# Mutating a minibinder against a mycobacterial nitroreductase

Our starting design was an 83-residue minibinder, its helices followed by a long tail, set against a nitroreductase from Mycobacteriaceae.

Target: MSDQRVVQPSDQARDRHARTRVPIHPPIAARWSPRAFDRDAVVTYEQLIALLEAARWAATWGHRQPVRYVVGLRGTEAFATIAGLLRRGNSYAHAASALILVCADQGEDDRTALYSAVDAGAAIANMSVEAVARGLIAHPMAGFDVDGARTAFDLPDGLRPLAVVAAGALGDYAQVTPEIAERDGRPRERSPLEEIVLNWSGAWPSSGAGFPQLAELGDDPVVEQ

Starting design: VSLSIEEILDIIDDMIEEILEGYGVSESDYVTNAATLSEGMSDEDRELLKFLFRLRDELEGLDPDDPDARNFDDPPPRRRRRR

Here is the predicted structure of the unmutated complex.
Amino acid sequence: MSDQRVVQPSDQARDRHARTRVPIHPPIAARWSPRAFDRDAVVTYEQLIALLEAARWAATWGHRQPVRYVVGLRGTEAFATIAGLLRRGNSYAHAASALILVCADQGEDDRTALYSAVDAGAAIANMSVEAVARGLIAHPMAGFDVDGARTAFDLPDGLRPLAVVAAGALGDYAQVTPEIAERDGRPRERSPLEEIVLNWSGAWPSSGAGFPQLAELGDDPVVEQ
Amino acid sequence: VSLSIEEILDIIDDMIEEILEGYGVSESDYVTNAATLSEGMSDEDRELLKFLFRLRDELEGLDPDDPDARNFDDPPPRRRRRR
């Protein structure tokens, strides 16, 4: 008996929106990494291809396009293999509709390897935002057996597994263990913009004024590091 | 000689696995469907599983640098009780 359902945009019921100083694009504000997946939800061909296209169109250093994917849809051998590589702390992701192993060709030197990881991060971010825009969820995971992934998929030596992305529909928090429900119920927080913008200035204009010229900023003695 | 946190976590893992195997349930199924799957368990096993999962979660929180426990968008660690 098949108990599958197609995910709808309205499946995003839990309000975990980012708190921002000014409005940002709604799928970015709504994106978070849930640990409750609907075990019966499936991703359609169109949904899967959209996630991969969003990832494909991320900017890459030098147009190098180093990012590679192994896609496992629930019920396939690839899914079972990727799921078996997940660490115990990521066992909730077995309920996902898809597991996507994200790899990057690290090239031959440290600078190329660095930007291959930057490129993979951009691809994962694009994929995650596209998932939310379509009523899906996505959870990128670092906790998996990297060497096991290389062996299981016969990956070339230069191709480094970096993350597994779980994709699907938001599940029912009444069904998960209390530890998952508690962890996913914690407030979403980020460091304030003043802390992460290294040259943040109290002299920055209010709405409508534009930014001061750099020469004028250079005369401000109160900007401390 | 005392046990390391990792050794204690291994013991807890083995205990969880043994209880769940007695019901034909994998941990991956249990963590995403605990309310339904626990309905078929004895009261004793249900309470023991709750304790073991809570204990494991607390012990894993004592190692904030464990890279295998961290994902890219993890919530902040829980505050620890202070004396």

The binder's second helix lay against target S91, Y92, Q175 and T177, and its third reached target E179 and R183. In the tail, F72 rested on target P140, M141, A142 and A163, while D73 and D74 paired with target arginines.

Every structure and outcome here was predicted by computer, and none was measured. Each design was built on the best so far, the current lead.

## D74S

We began with binder D74, which formed a salt bridge with target R35. Modelling placed D74S about level with the starting design, so we left it behind. Serine made no lasting contact, suggesting that the bridge was dispensable here.

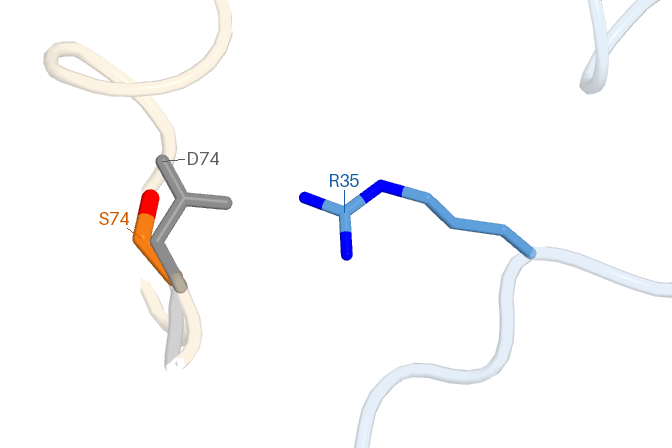
D74S beside target R35, with the old side chain gray, the new one orange and target residues blue. Here and below, any dashes link polar atoms that lie close in one sampled model; the text goes by what most predictions agree on, which may be fewer bonds.

## G61D

Binder G61, in the third helix, had no steady partner. For G61D, the prediction was a gain in binding, and it became the current lead. The aspartate paired with target R186, probably helping by putting negative charge beside a previously unused position's arginine neighbor.

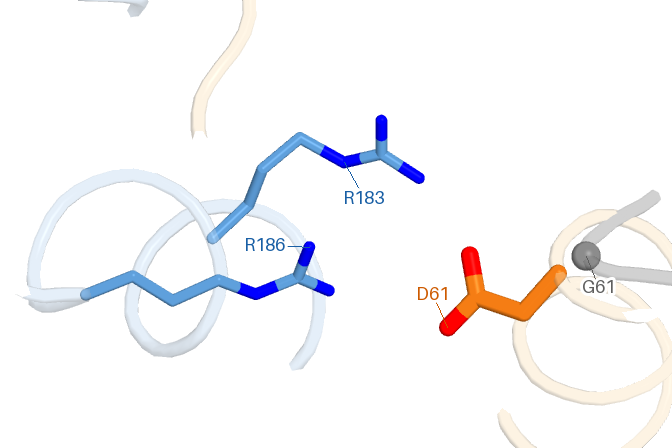
G61D with target R183 and R186.

## D74S on the G61D background

Binder D74 still bridged to target R35. So, D74S versus the current lead: this time, weaker predicted binding. Serine only grazed R35. The same bridge had gone before without cost, and the contacts did not explain the difference.

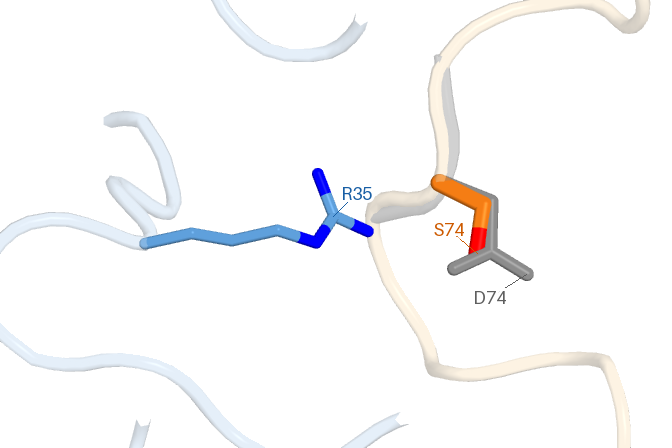
D74S near target R35.

## F72W+P75D+R78E

In the tail, binder F72 sat on the target patch around M141, P75 touched target R183 and R186, and R78 paired with target E182. The model put F72W+P75D+R78E below the current lead.

Tryptophan kept the patch, D75 bridged to target R35, and E78 to target R186. But those new acids also approached target D184 and E182, respectively. Repulsion may have offset the bridges, though we could not blame any single mutation.

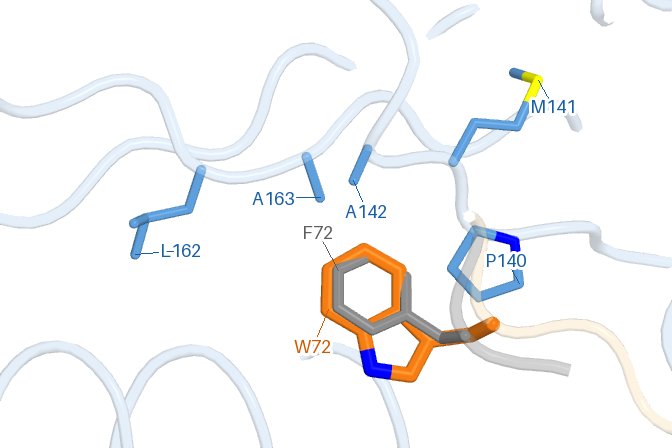
F72W with target P140, M141, A142, L162 and A163.

## E60K+D68F+R78I

Binder E60, D68 and R78 formed salt bridges with target R88, R87 and E182, respectively. When we examined E60K+D68F+R78I, we found a large predicted loss. K60 merely brushed target G89, and the other two had no steady partners. Stripping those bridges while making the binder more positive plausibly suited this arginine-rich surface poorly.

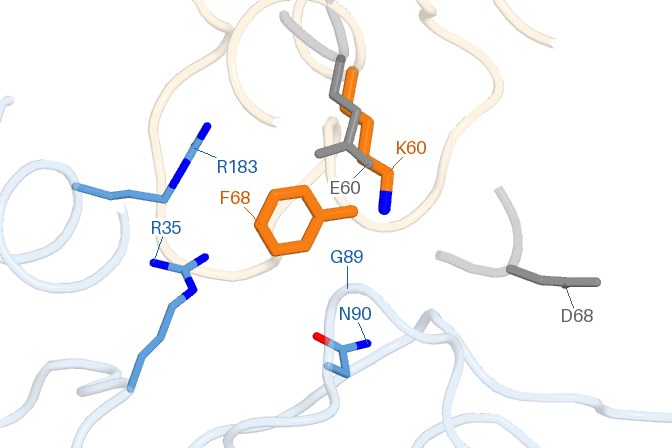
D68F and E60K with target R35, G89, N90 and R183, the old binder laid onto the new pose.

## V31Y

Binder V31, in the second helix, nestled against target Y92, T177 and I180, with a backbone hydrogen bond to T177. How did V31Y compare? It was predicted to bind far more weakly.

Tyrosine kept the backbone bond and reached target S91, but stopped packing against T177, and binder T32 lost target Y92. The ring was probably too bulky for this spot.

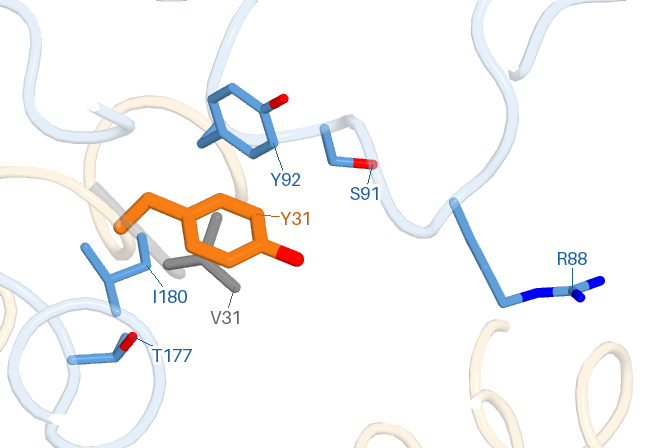
V31Y among target R88, S91, Y92, T177 and I180.

## N71D

Binder N71, in the tail, hydrogen-bonded to target N90 and the backbone of A142 and G143, and touched M141. Modelling left N71D roughly even with the current lead, which stayed. Aspartate gave up the backbone bonds but kept N90 and M141, adding a hydrogen bond to target H139 and a bridge to target R35. It looked like a fair exchange.

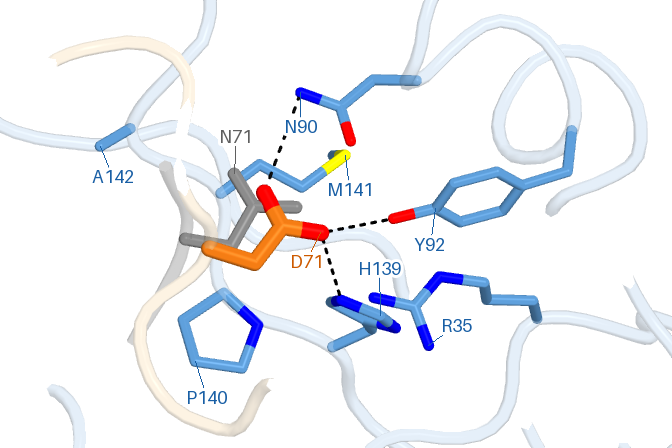
N71D with target R35, N90, Y92, H139, P140, M141 and A142.

## E27I

Binder E27, in the second helix, leaned on target R88. For E27I, computed binding was essentially unchanged, and we kept the current lead. Isoleucine found no steady partner, while binder E6 and D10 paired with R88, perhaps covering for the glutamate.

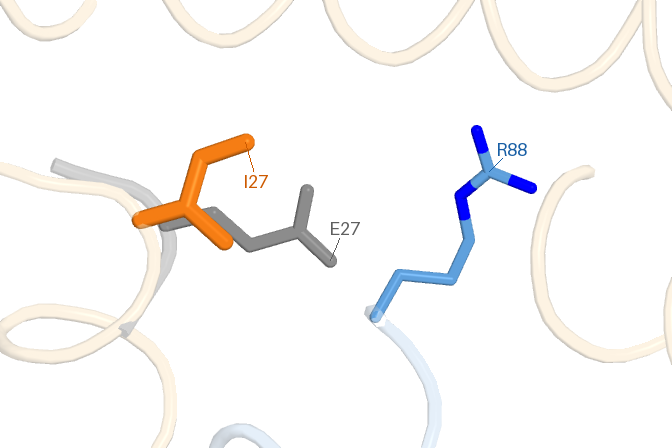
E27I near target R88.

## N33Q+P76L+R78A

Binder N33 shared a backbone hydrogen bond with target Q175. Binder P76 bonded through its backbone to target R186 and touched E189, and R78 bridged to target E182. So, N33Q+P76L+R78A versus the current lead: about the same predicted binding, and nothing carried forward.

Q33 rested on target R39, while L76 and A78 made no lasting contacts. This end of the tail may have contributed little, although opposing effects could have cancelled.

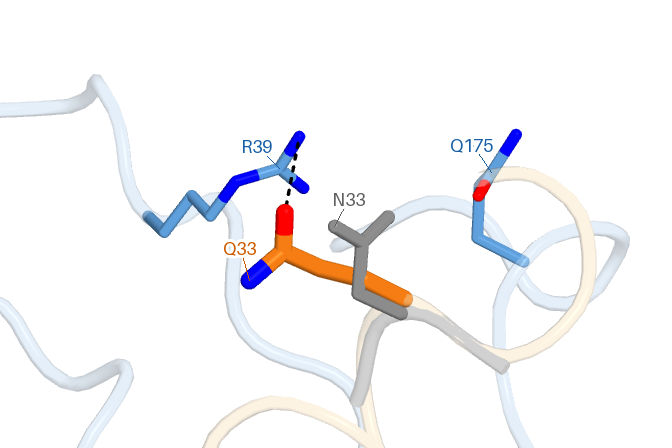
N33Q with target R39 and Q175.

## N71Q

We returned to binder N71 and its hydrogen bonds to target N90, A142 and G143. The calculation ranked N71Q below the current lead. Glutamine bonded to target N90 and Y92 but left M141 and the backbone partners, and binder F72 lost target A163. Since aspartate had been tolerated, the extra length was the likely trouble.

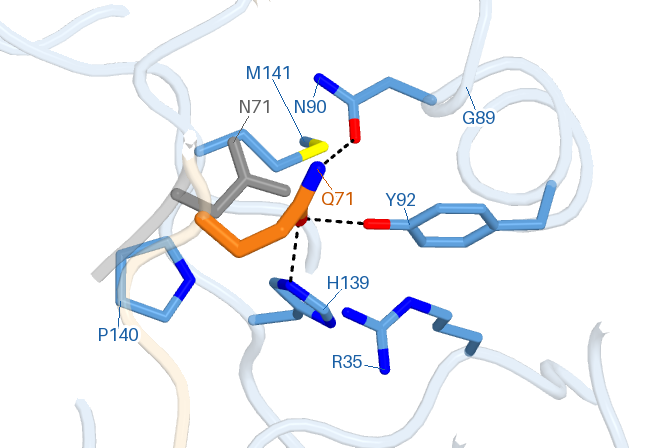
N71Q with target R35, G89, N90, Y92, H139, P140 and M141.

## E27Y

Next came another mutation of binder E27, whose contact was target R88. Examining E27Y gave a predicted gain, and it joined G61D in the current lead.

Tyrosine lay against both target R88 and S91. An aromatic ring can offer arginine a broad face that isoleucine lacks, which may explain their different results. Elsewhere, binder E17 and E60 gained bridges to target R88 and R183, respectively, although V31 lost some packing.

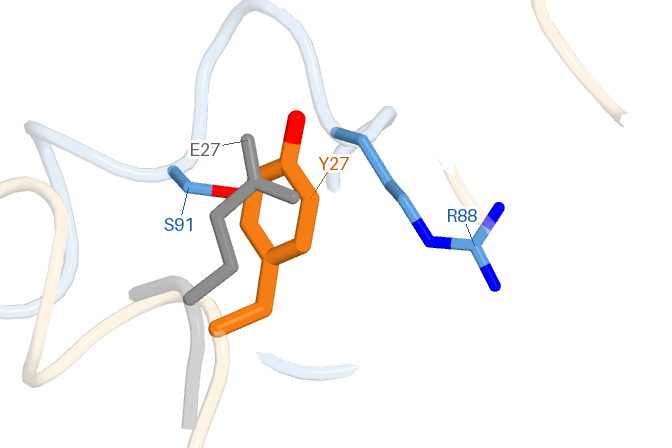
E27Y with target R88 and S91.

## Y27N+F72V+D73H

Binder Y27 touched target R88 and S91, and F72 covered the target's M141 patch. Binder D73 bridged to target R31 and R190 and hydrogen-bonded to target S33. Set against the current lead, Y27N+F72V+D73H was expected to bind more weakly.

N27 hydrogen-bonded to S91, but V72 and H73 had no steady contacts, and binder N71 shed hydrogen bonds too. The tail had apparently lost its grip, though losing the tyrosine could also have mattered.

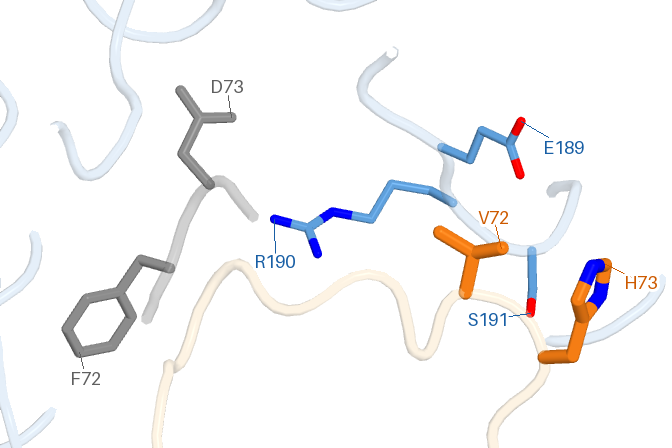
F72V and D73H with target E189, R190 and S191, the old binder laid onto the new pose.

## A34T+F53I+D57E

Binder A34 touched target T177 and shared a backbone bond with Q175. In the third helix, F53 skimmed target E179, while D57 touched it and bridged to target R183. Modelling put A34T+F53I+D57E far below the current lead.

T34 added contacts with target V176 and T177, I53 packed against E179, and E57 kept the bridge. However, binder Y30 lost T177, and V31 lost its backbone bond there and its contact with target Y92. The mutations together may have unseated the second helix.

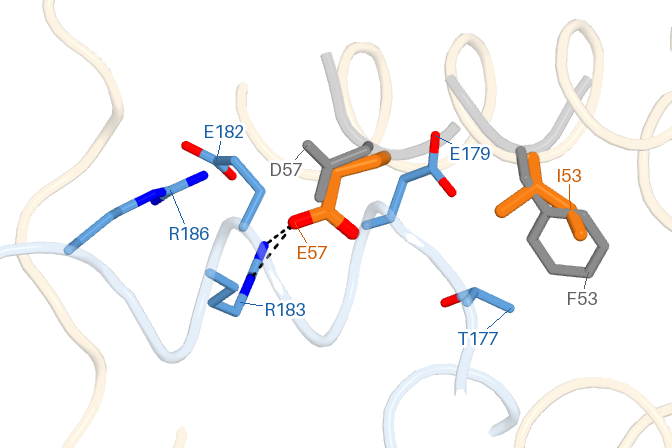
D57E and F53I with target T177, E179, E182, R183 and R186.

## P76S

Binder P76 touched target E189 and made a backbone bond to target R186. For P76S, the prediction was near parity, so the current lead stood. Serine scarcely reached R186, again suggesting that these contacts mattered little.

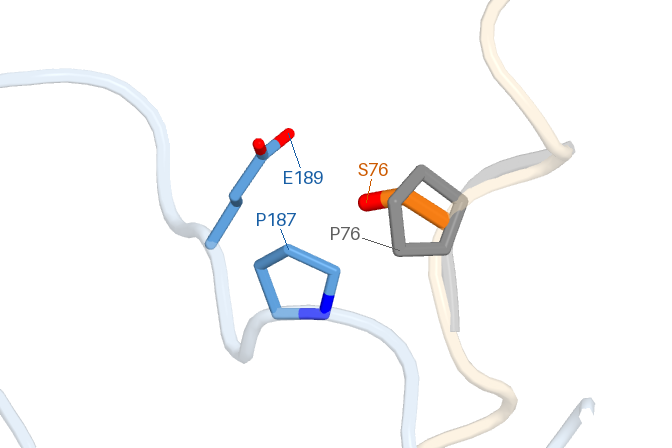
P76S near target P187 and E189.

## N33Q+D57S+D74S

Binder N33 now rested on target R39. Binder D57 bridged to target R183 but sat near the like-charged E182, and D74 paired with target R35. So, N33Q+D57S+D74S versus the current lead: tighter predicted binding, and we kept all three.

Q33 added a hydrogen bond to R39. S57 hydrogen-bonded to R183 without a charge to repel E182, while S74 only brushed R35. Binder F53 also packed against target T177 and E179. Relief of repulsion was a plausible reason, but no mutation could be credited alone.

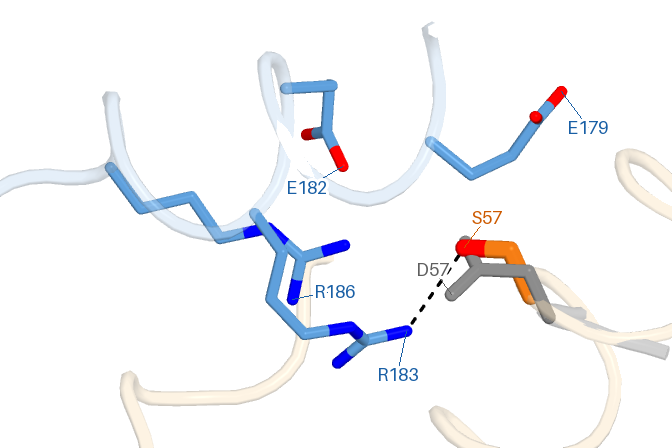
D57S with target E179, E182, R183 and R186.

## What this target wants

The best design overall carried E27Y+N33Q+D57S+G61D+D74S. It was predicted to bind far better than the start, with a confidently modelled interface.

Final design: VSLSIEEILDIIDDMIEEILEGYGVSYSDYVTQAATLSEGMSDEDRELLKFLFRLRSELEDLDPDDPDARNFDSPPPRRRRRR

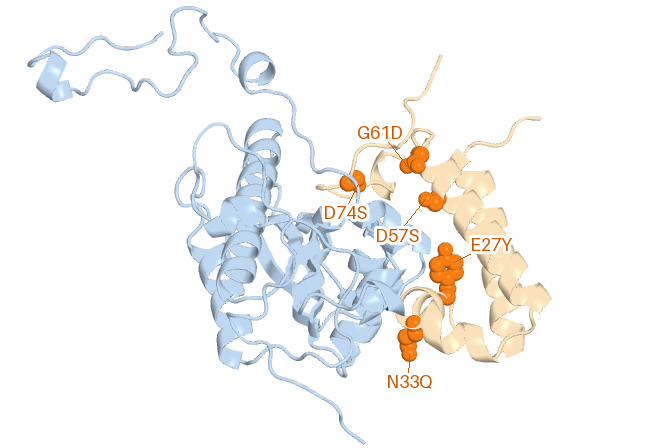
The final complex, with the target pale blue, the binder pale orange and side chains that differ from the start as orange spheres.

The predictions favor acids facing the target's arginines: binder D61 at R183 and R186, and first-helix acids around R88, with an aromatic ring at binder position 27. Near target E179 and E182, a small neutral side chain at binder 57 looks suitable, though it was only tested in combination.

They also favor a compact hydrophobic residue at binder 31, with the second helix's backbone bonds to target Q175 and T177 intact. In the tail, they support a short polar residue at 71 and, less directly, an aromatic at 72 and an acid at 73. Binder 76 appears tolerant, and 74 depends on its background.

The changes to avoid, by these predictions, are bulk at binder 31, extra length at 71, and combinations that strip salt bridges or bring acids up against the target's own.